Student: The target is the bacterial divalent-cation tolerance protein CutA: MSHSTRMLFCTCGDEQEASALAHYLIEEKLAACVNIIPKVQSVYEWNGKVESDTELLLIIKTSKLKLQSLKDAIKQKHSYDSPELISFKIDDGLPEYLSWIEAQTK

The starting binder is a nanobody: EVQLVESGGGVVQPGGSLRLSCAASGFSIKRPSLAWYRQAAGIERELIASIDVDGDTKYVDSVKGRFTISRDNSENTMYLQMNSLRAEDTGLYYCARIQRDRLEVFYWGQGTLVTVSS

Predicted structure:
Amino acid sequence: MSHSTRMLFCTCGDEQEASALAHYLIEEKLAACVNIIPKVQSVYEWNGKVESDTELLLIIKTSKLKLQSLKDAIKQKHSYDSPELISFKIDDGLPEYLSWIEAQTK
Amino acid sequence: EVQLVESGGGVVQPGGSLRLSCAASGFSIKRPSLAWYRQAAGIERELIASIDVDGDTKYVDSVKGRFTISRDNSENTMYLQMNSLRAEDTGLYYCARIQRDRLEVFYWGQGTLVTVSS
């Protein structure tokens, strides 16, 4: 059976915000599951210099139906002025799990 | 643990200057918008200055031209330079990490007292 599920990456600057965002997305049924990876080194160019920070990575599982609402929610709730949020199509997986993602995000 | 710690408050004469510092720990100040709020006795906290990721600043009319918000990403510290101080500038000054568009406050500092008196 074909599913329209999505996985998104979103980074946060601190654990309290990462947890708050994850819970909000679940409570509002904008996501079925959020994994929080507590220590990610982010390396990037900032104002002409290569810099690094320690951040947290949210791996967000949701459905295509909720994708736009999820993007809007992150834009409004995230404390970064320009937050990282990128989306991937989930090509395949265990059918029961993919169906569960869709059921949790109706 | 996210913390914002203000310092630099004190007693100053009208027309004088103070520089407030807000040292941040537990997060990098370069990505979020930051702000200074002021609370006079019997009044709600008011936003007086903000700075965003691009370095764009905003001020309320009552402090424009006298106060300057800035930040030093290498020290993870925000500043408020206050010049030409007036009696009505007396109050508790708080730094805050805010959402740029909705001005929702994520974290508050503890406050530092500024008293302008002759």
């Amino acid at each position: 059976m074909s599913h329209s599920t999505r996985m998104l990456f979103c980074t946060c600057g601190d654990e309290q915000e990462a947890s708050a965002l994850a819970h909000y997305l679940i409570e509002e049924k904008l996501a079925a599951c959020v994994n929080i990876i507590p220590k990610v080194q982010s390396v990037y160019e900032w104002n002409g210099k290569v810099e690094s920070d320690t951040e947290l990575l949210l791996i967000i599982k949701t459905s295509k139906l909720k994708l736009q609402s999820l993007k809007d929610a992150i834009k409004q709730k995230h404390s970064y002025d320009s937050p990282e949020l990128i989306s991937f199509k989930i090509d395949d997986g265990l059918p029961e799990y993919l169906s569960w993602i869709e059921a949790q995000t109706k | 643990e996210v913390q914002l710690v203000e310092s630099g408050g004190g007693v100053v004469q009208p027309g004088g200057s103070l520089r407030l510092s807000c040292a941040a720990s537990g997060f990098s100040i370069k990505r979020p918008s930051l702000a200074w709020y002021r609370q006079a006795a019997g009044i709600e906290r008011e936003l007086i200055a903000s700075i965003d990721v691009d370095g764009d600043t905003k001020y309320v009319d009552s402090v424009k031209g006298r106060f300057t918000i800035s930040r030093d990403n290498s020290e993870n510290t925000m500043y408020l330079q206050m010049n030409s101080l007036r009696a009505e500038d007396t109050g508790l000054y708080y730094c805050a990490r805010i959402q740029r568009d909705r001005l929702e406050v994520f974290y508050w500092g503890q406050g530092t007292l500024v008293t302008v008196s002759s």

Where do they meet?

Tutor: At an acidic site. The binder's CDR1 loop lies against target Tyr44, Trp46 and Tyr80, its CDR3 reaches target Asp14 and Glu17, and all three CDRs touch target Asp81. Numbering runs sequentially along each chain, not by an antibody scheme. All structures and binding effects here are computed predictions, not experimental measurements.

Student: The first candidate has serine in place of binder Val53, which rests against target Trp46 and Asp81 and hydrogen-bonds to the latter through its backbone. What happens?

Tutor: The substitution is predicted to be helpful. Serine keeps the backbone bond and adds a side-chain bond to target Asp81, which also gains a salt bridge from binder Arg100. A hydroxyl probably suits that carboxylate better than valine's methyl groups. Ser53 enters the parent sequence, the best design so far, on which candidates are built.

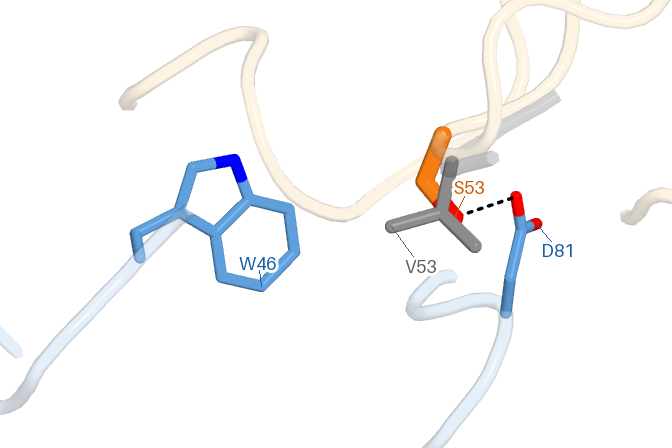
Serine in place of Val53 beside target Trp46 and Asp81, with the old side chain gray, the new one orange and target residues blue. Only one of the repeated predictions is pictured each time, with dashes for its possible hydrogen bonds; only those that persist from model to model count as bonds in the text.

Student: What about leucine in place of Arg31 and arginine in place of Ser33? Both original residues hydrogen-bond to target Asp81, and Arg31 also contacts target Trp46, Tyr80 and Ser82.

Tutor: Together they are predicted to be very harmful. No reliable binding arrangement emerges. Lost hydrogen bonds or crowding could be responsible, but neither substitution can be singled out.

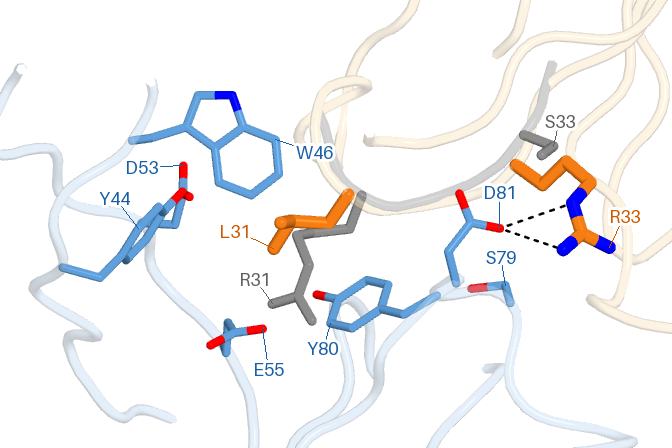
Leucine in place of Arg31 and arginine in place of Ser33, near target Trp46, Tyr80 and Asp81.

Student: And serine in place of Arg97 with threonine in place of Tyr107? The arginine forms salt bridges with target Asp14 and Glu17, while the tyrosine hydrogen-bonds to target Asp14 and touches Gln16.

Tutor: The pair is predicted to be harmless, and the parent sequence stays. Neither new residue keeps a lasting hold on the target, so the contacts don't explain why so little changes.

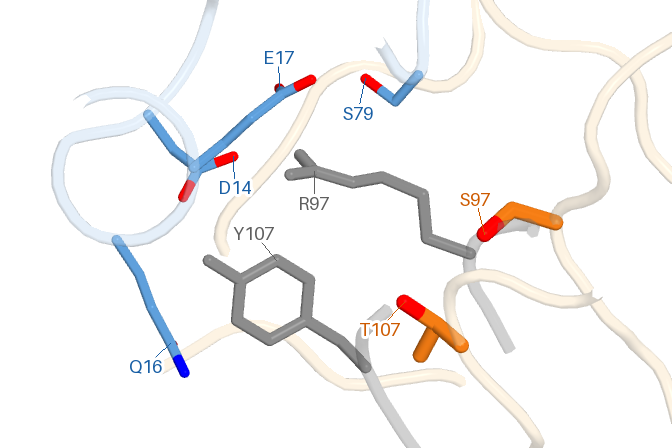
Serine in place of Arg97 and threonine in place of Tyr107, with target Asp14, Gln16 and Glu17.

Student: Binder Ser53 bonds to target Asp81, and binder Arg102 grazes target Gln76. What of alanine in place of Ser53 plus proline in place of Arg102?

Tutor: That is predicted to be severely harmful, and the binder cannot be placed with confidence. Alanine lacks the hydroxyl and proline may distort CDR3; either or both could matter.

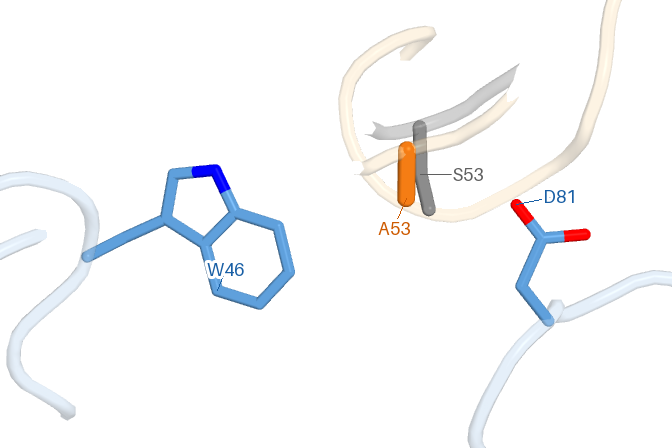
Alanine in place of Ser53, beside target Trp46 and Asp81.

Student: How does histidine fare in place of Arg97, the partner of target Asp14 and Glu17?

Tutor: It is predicted to be harmless, but isn't kept. Histidine only brushes target Ser79, and binder Lys30 stops leaning on target Tyr44 and Trp46. The salt bridges from position 97 appear dispensable.

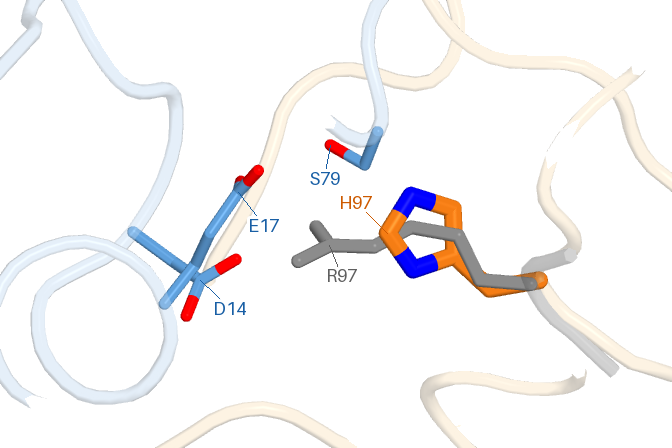
Histidine in place of Arg97, with target Asp14, Glu17 and Ser79.

Student: And aspartate in place of that same Arg97?

Tutor: This one is predicted to be very harmful, leaving no trustworthy model of the complex. A carboxylate would probably repel target Asp14 and Glu17, so reversing the charge may cost much more than removing it.

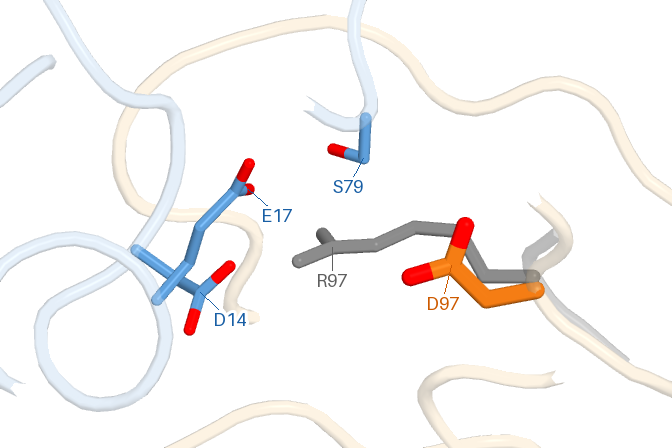
Aspartate in place of Arg97, laid onto the earlier design's pose, with target Asp14, Glu17 and Ser79.

Student: Take threonine in place of Lys30 and asparagine in place of Ser53. The lysine touches target Tyr44 and Trp46 and pairs with target Glu51 and Asp53; the serine bonds to target Asp81.

Tutor: The combination is predicted to be neutral and isn't adopted. Threonine sits against target Tyr44 and Glu51, and asparagine makes a backbone hydrogen bond with target Trp46. Binder Arg31 loses contacts with target Trp46 and Asp81 but pairs with Glu55, while binder Ser28 bonds to target Asp53. Gains may offset losses.

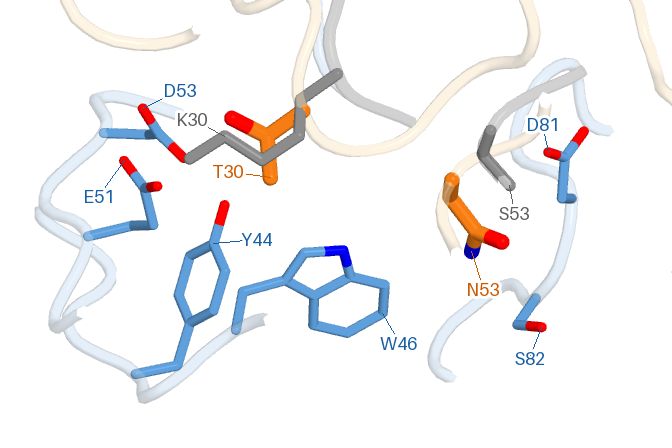
Threonine in place of Lys30 and asparagine in place of Ser53, near target Tyr44, Trp46, Glu51 and Asp81.

Student: What about serine in place of Arg100 and leucine in place of Phe106? The arginine engages the backbone and carboxylate of target Asp81, and the ring lies on target Lys77 and Ser79.

Tutor: They are predicted to be strongly harmful, with no dependable placement of the binder. Disturbing both CDR3 contacts at once may be too much, though this candidate can't apportion the damage.

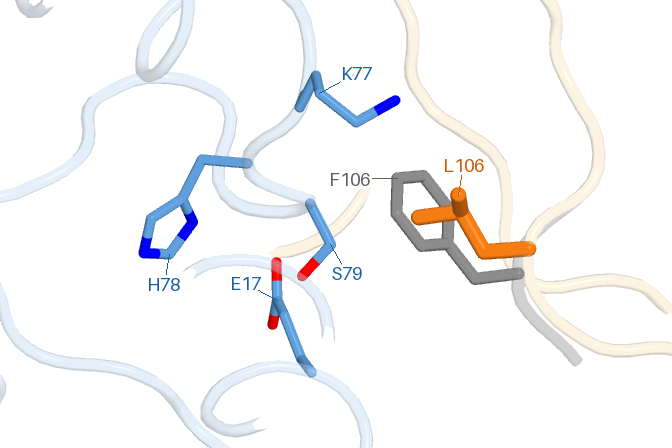
Leucine in place of Phe106, with target Glu17, Lys77 and Ser79.

Student: And serine in place of Glu104, which has no stable contact with the target?

Tutor: It is predicted to be harmless, and the parent sequence is unchanged. Serine makes no stable contact either, which probably explains it. Elsewhere, binder Gln99 gains a bond to the backbone of target Lys75, and binder Tyr107 loses its packing against target Asp14.

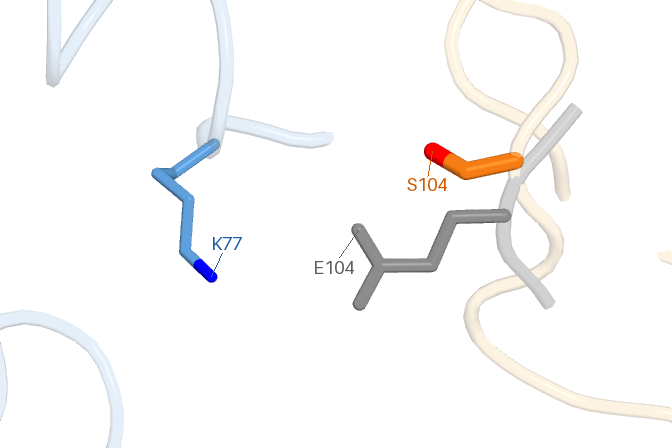
Serine in place of Glu104, near target Lys77.

Student: Binder Ser28 skims target Asp53, and binder Pro32 rests on target Ser79. What comes of asparagine in place of Ser28 with tyrosine in place of Pro32?

Tutor: This candidate is predicted to be helpful, and both substitutions join the parent sequence. Asparagine hydrogen-bonds to target Asp53. Tyrosine lies against target Ser79 and Tyr80 and bonds to the backbone of target Gly13. Longer reach plausibly helps, though the gain belongs to the pair.

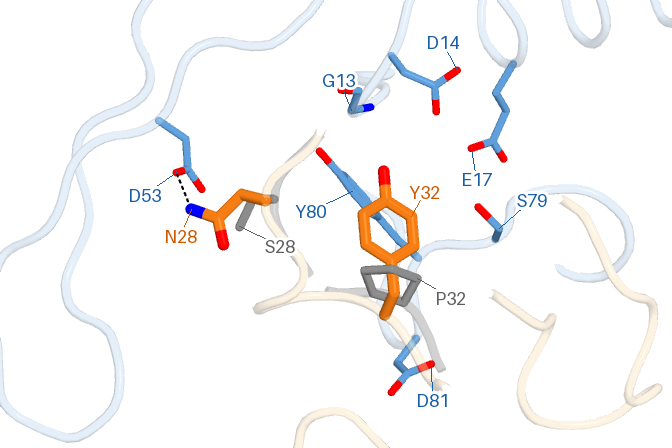
Asparagine in place of Ser28 and tyrosine in place of Pro32, with target Gly13, Asp53, Ser79 and Tyr80.

Student: Consider glutamate in place of Arg100 and threonine in place of Arg102. Those arginines contact target Asp81 and Gln76, respectively.

Tutor: Jointly they are predicted to be harmless, but aren't carried forward. Glutamate brings a like charge beside target Asp81, and threonine hardly reaches target Gln76. Binder Gln99, however, gains bonds to the backbone of target Lys75 and His78, which may compensate.

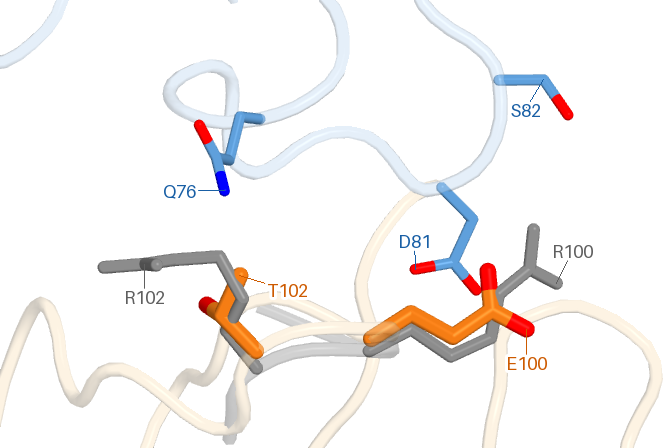
Glutamate in place of Arg100 and threonine in place of Arg102, with target Gln76 and Asp81.

Student: What does threonine do in place of Tyr32, which contacts target Gly13, Ser79 and Tyr80?

Tutor: It is predicted to be harmful. Threonine loses the bond to target Gly13 and only grazes target Ser79, Tyr80 and Asp81. It seems too short to cover the surface the ring does.

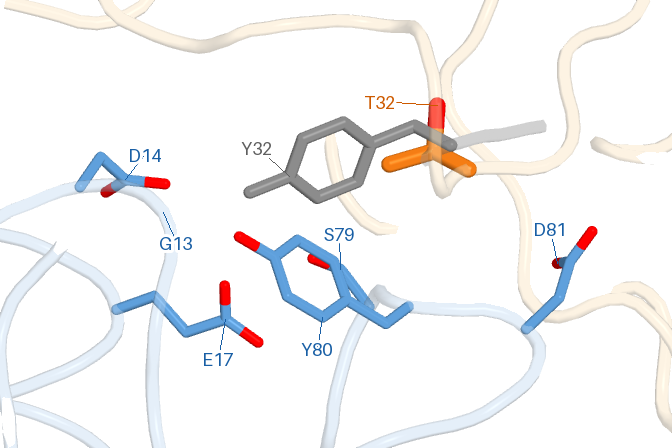
Threonine in place of Tyr32, near target Gly13, Ser79 and Tyr80.

Student: And arginine in place of that Tyr32, with isoleucine in place of Arg100, the partner of target Asp81?

Tutor: That pairing is predicted to be very harmful, even though the new arginine forms salt bridges with target Asp14 and Glu17. Isoleucine scarcely meets target Asp81, and binder Val2, Asn28 and Lys30 each lose a contact. New salt bridges apparently don't repay the losses, but neither substitution is isolated.

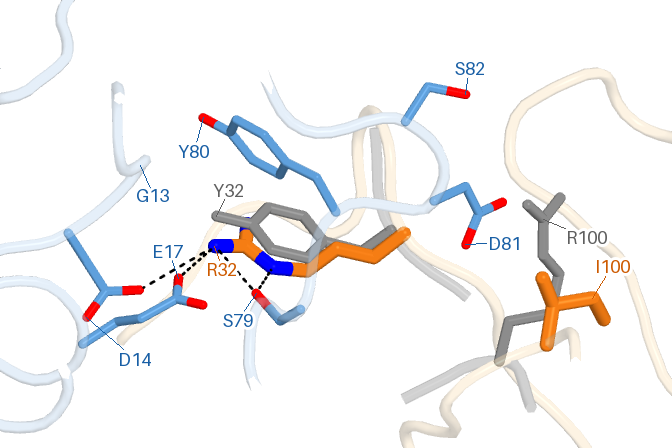
Arginine in place of Tyr32 and isoleucine in place of Arg100, with target Asp14, Glu17, Tyr80 and Asp81.

Student: What about leucine in place of Phe106 by itself? The ring now sits against target Glu17 and Ser79.

Tutor: Alone it is predicted to be harmless, though not retained. Leucine still meets target Glu17, so a nonpolar side chain of similar size may suffice. That casts suspicion on serine at binder position 100 in the earlier pair, although the parent sequence has since changed.

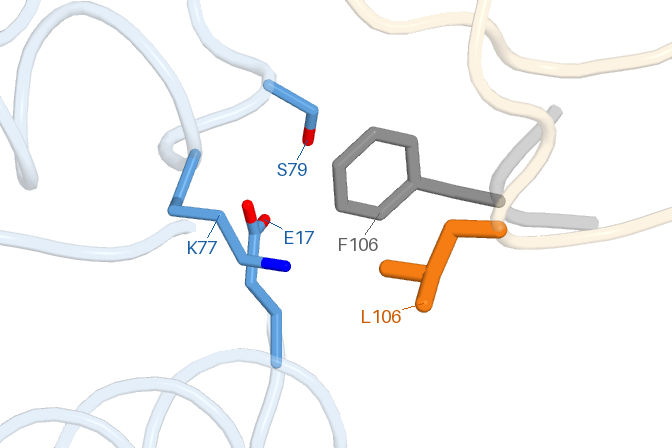
Leucine in place of Phe106, beside target Glu17, Lys77 and Ser79.

Student: And histidine in place of the same Phe106?

Tutor: Histidine is predicted to be harmful. It touches target Ser79 but not Glu17, while binder Tyr107 gains a bond to target Gln16. The position may favor nonpolar packing along target Glu17, which phenylalanine and leucine both supply.

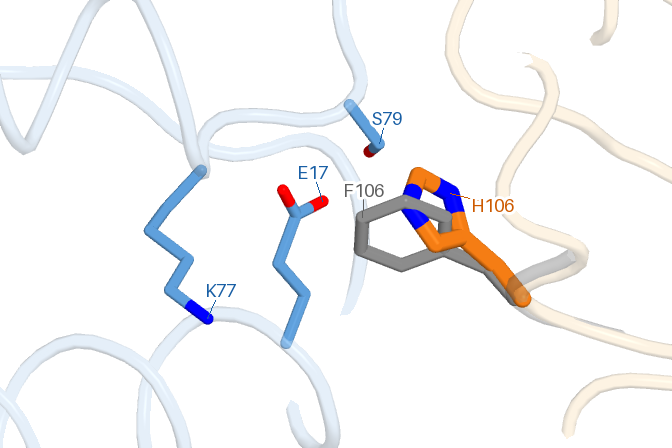
Histidine in place of Phe106, beside target Glu17, Lys77 and Ser79.

Student: Binder Tyr107 bonds to target Asp14 and lies against it and Gln16. How about leucine in place of Tyr107?

Tutor: The substitution is predicted to be harmful. Leucine has no lasting contact, and binder Tyr32 and Arg97 lose their bonds to target Gly13 and Ser79. Tyrosine may steady this patch, but its earlier replacement alongside Arg97 is tolerated, so its value seems to depend on context.

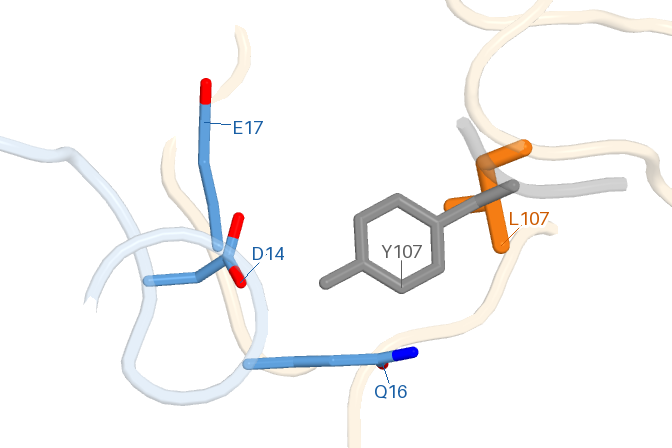
Leucine in place of Tyr107, with target Asp14, Gln16 and Glu17.

Student: What of threonine in place of Arg102 on its own? The arginine leans on target Gln76.

Tutor: It is predicted to be helpful and enters the parent sequence. Threonine only brushes target Gln76, and binder Tyr32 loses its bond to target Gly13, but binder Gln99 bonds to the backbone of target Lys75 and His78. The benefit may be indirect, through how CDR3 settles. It also suggests that glutamate at binder position 100 cancels this gain in the earlier pair.

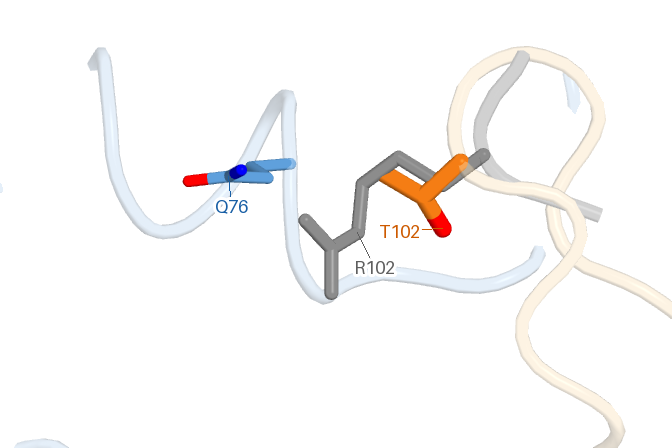
Threonine in place of Arg102, near target Gln76.

Student: And aspartate in place of Tyr107, which still contacts target Asp14 and Gln16?

Tutor: That is predicted to be very harmful. Aspartate finds no stable partner, and binder Arg97 and Arg100 lose salt bridges to target Glu17 and Asp81, respectively. Repulsion from the acidic patch probably makes it costlier than leucine.

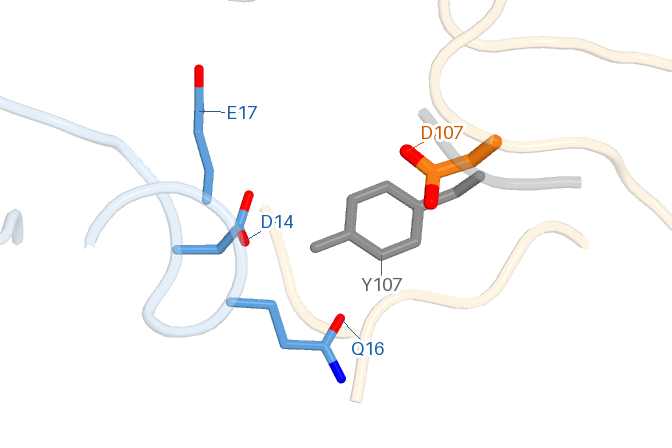
Aspartate in place of Tyr107, with target Asp14, Gln16 and Glu17.

Student: Which design comes out best overall?

Tutor: The one carrying Asn28, Tyr32, Ser53 and Thr102: EVQLVESGGGVVQPGGSLRLSCAASGFNIKRYSLAWYRQAAGIERELIASIDSDGDTKYVDSVKGRFTISRDNSENTMYLQMNSLRAEDTGLYYCARIQRDTLEVFYWGQGTLVTVSS

It is predicted to be a far better binder than the start, with moderate confidence in the modelled interface.

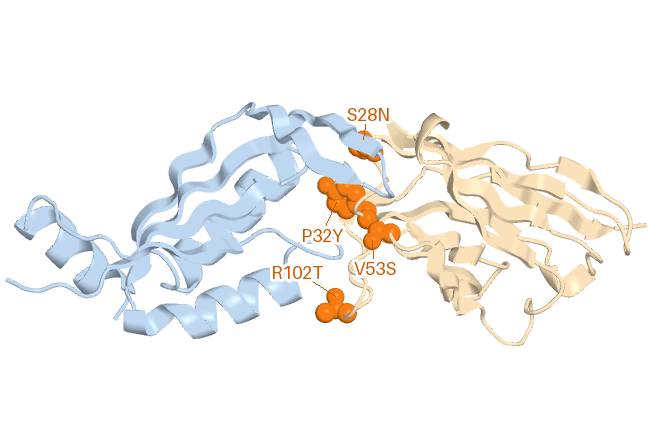
The whole final complex, with the target pale blue, the binder pale orange and side chains that differ from the start as orange spheres.

Student: So what does this target want from a binder?

Tutor: The predictions favor hydrogen-bond donors and positive charge around target Asp81, supplied by binder Ser33, Ser53 and Arg100. In CDR1, the long basic side chains of Lys30 and Arg31 lie on the target's aromatic residues and pair with its acids, though Lys30 is replaceable in one combination. A large ring is favored at binder position 32, against target Ser79 and Tyr80, accompanied by Asn28 reaching target Asp53.

In CDR3, they favor phenylalanine or leucine at 106, tyrosine at 107, and threonine at 102, which seems to let binder Gln99 reach the target's backbone. They disfavor aspartate at 97 or 107, near target Asp14 and Glu17, as well as threonine at binder position 32, histidine at 106 and leucine at 107. Every strongly harmful pair also alters a residue that bonds to target Asp81, so the predictions favor treating that network with care.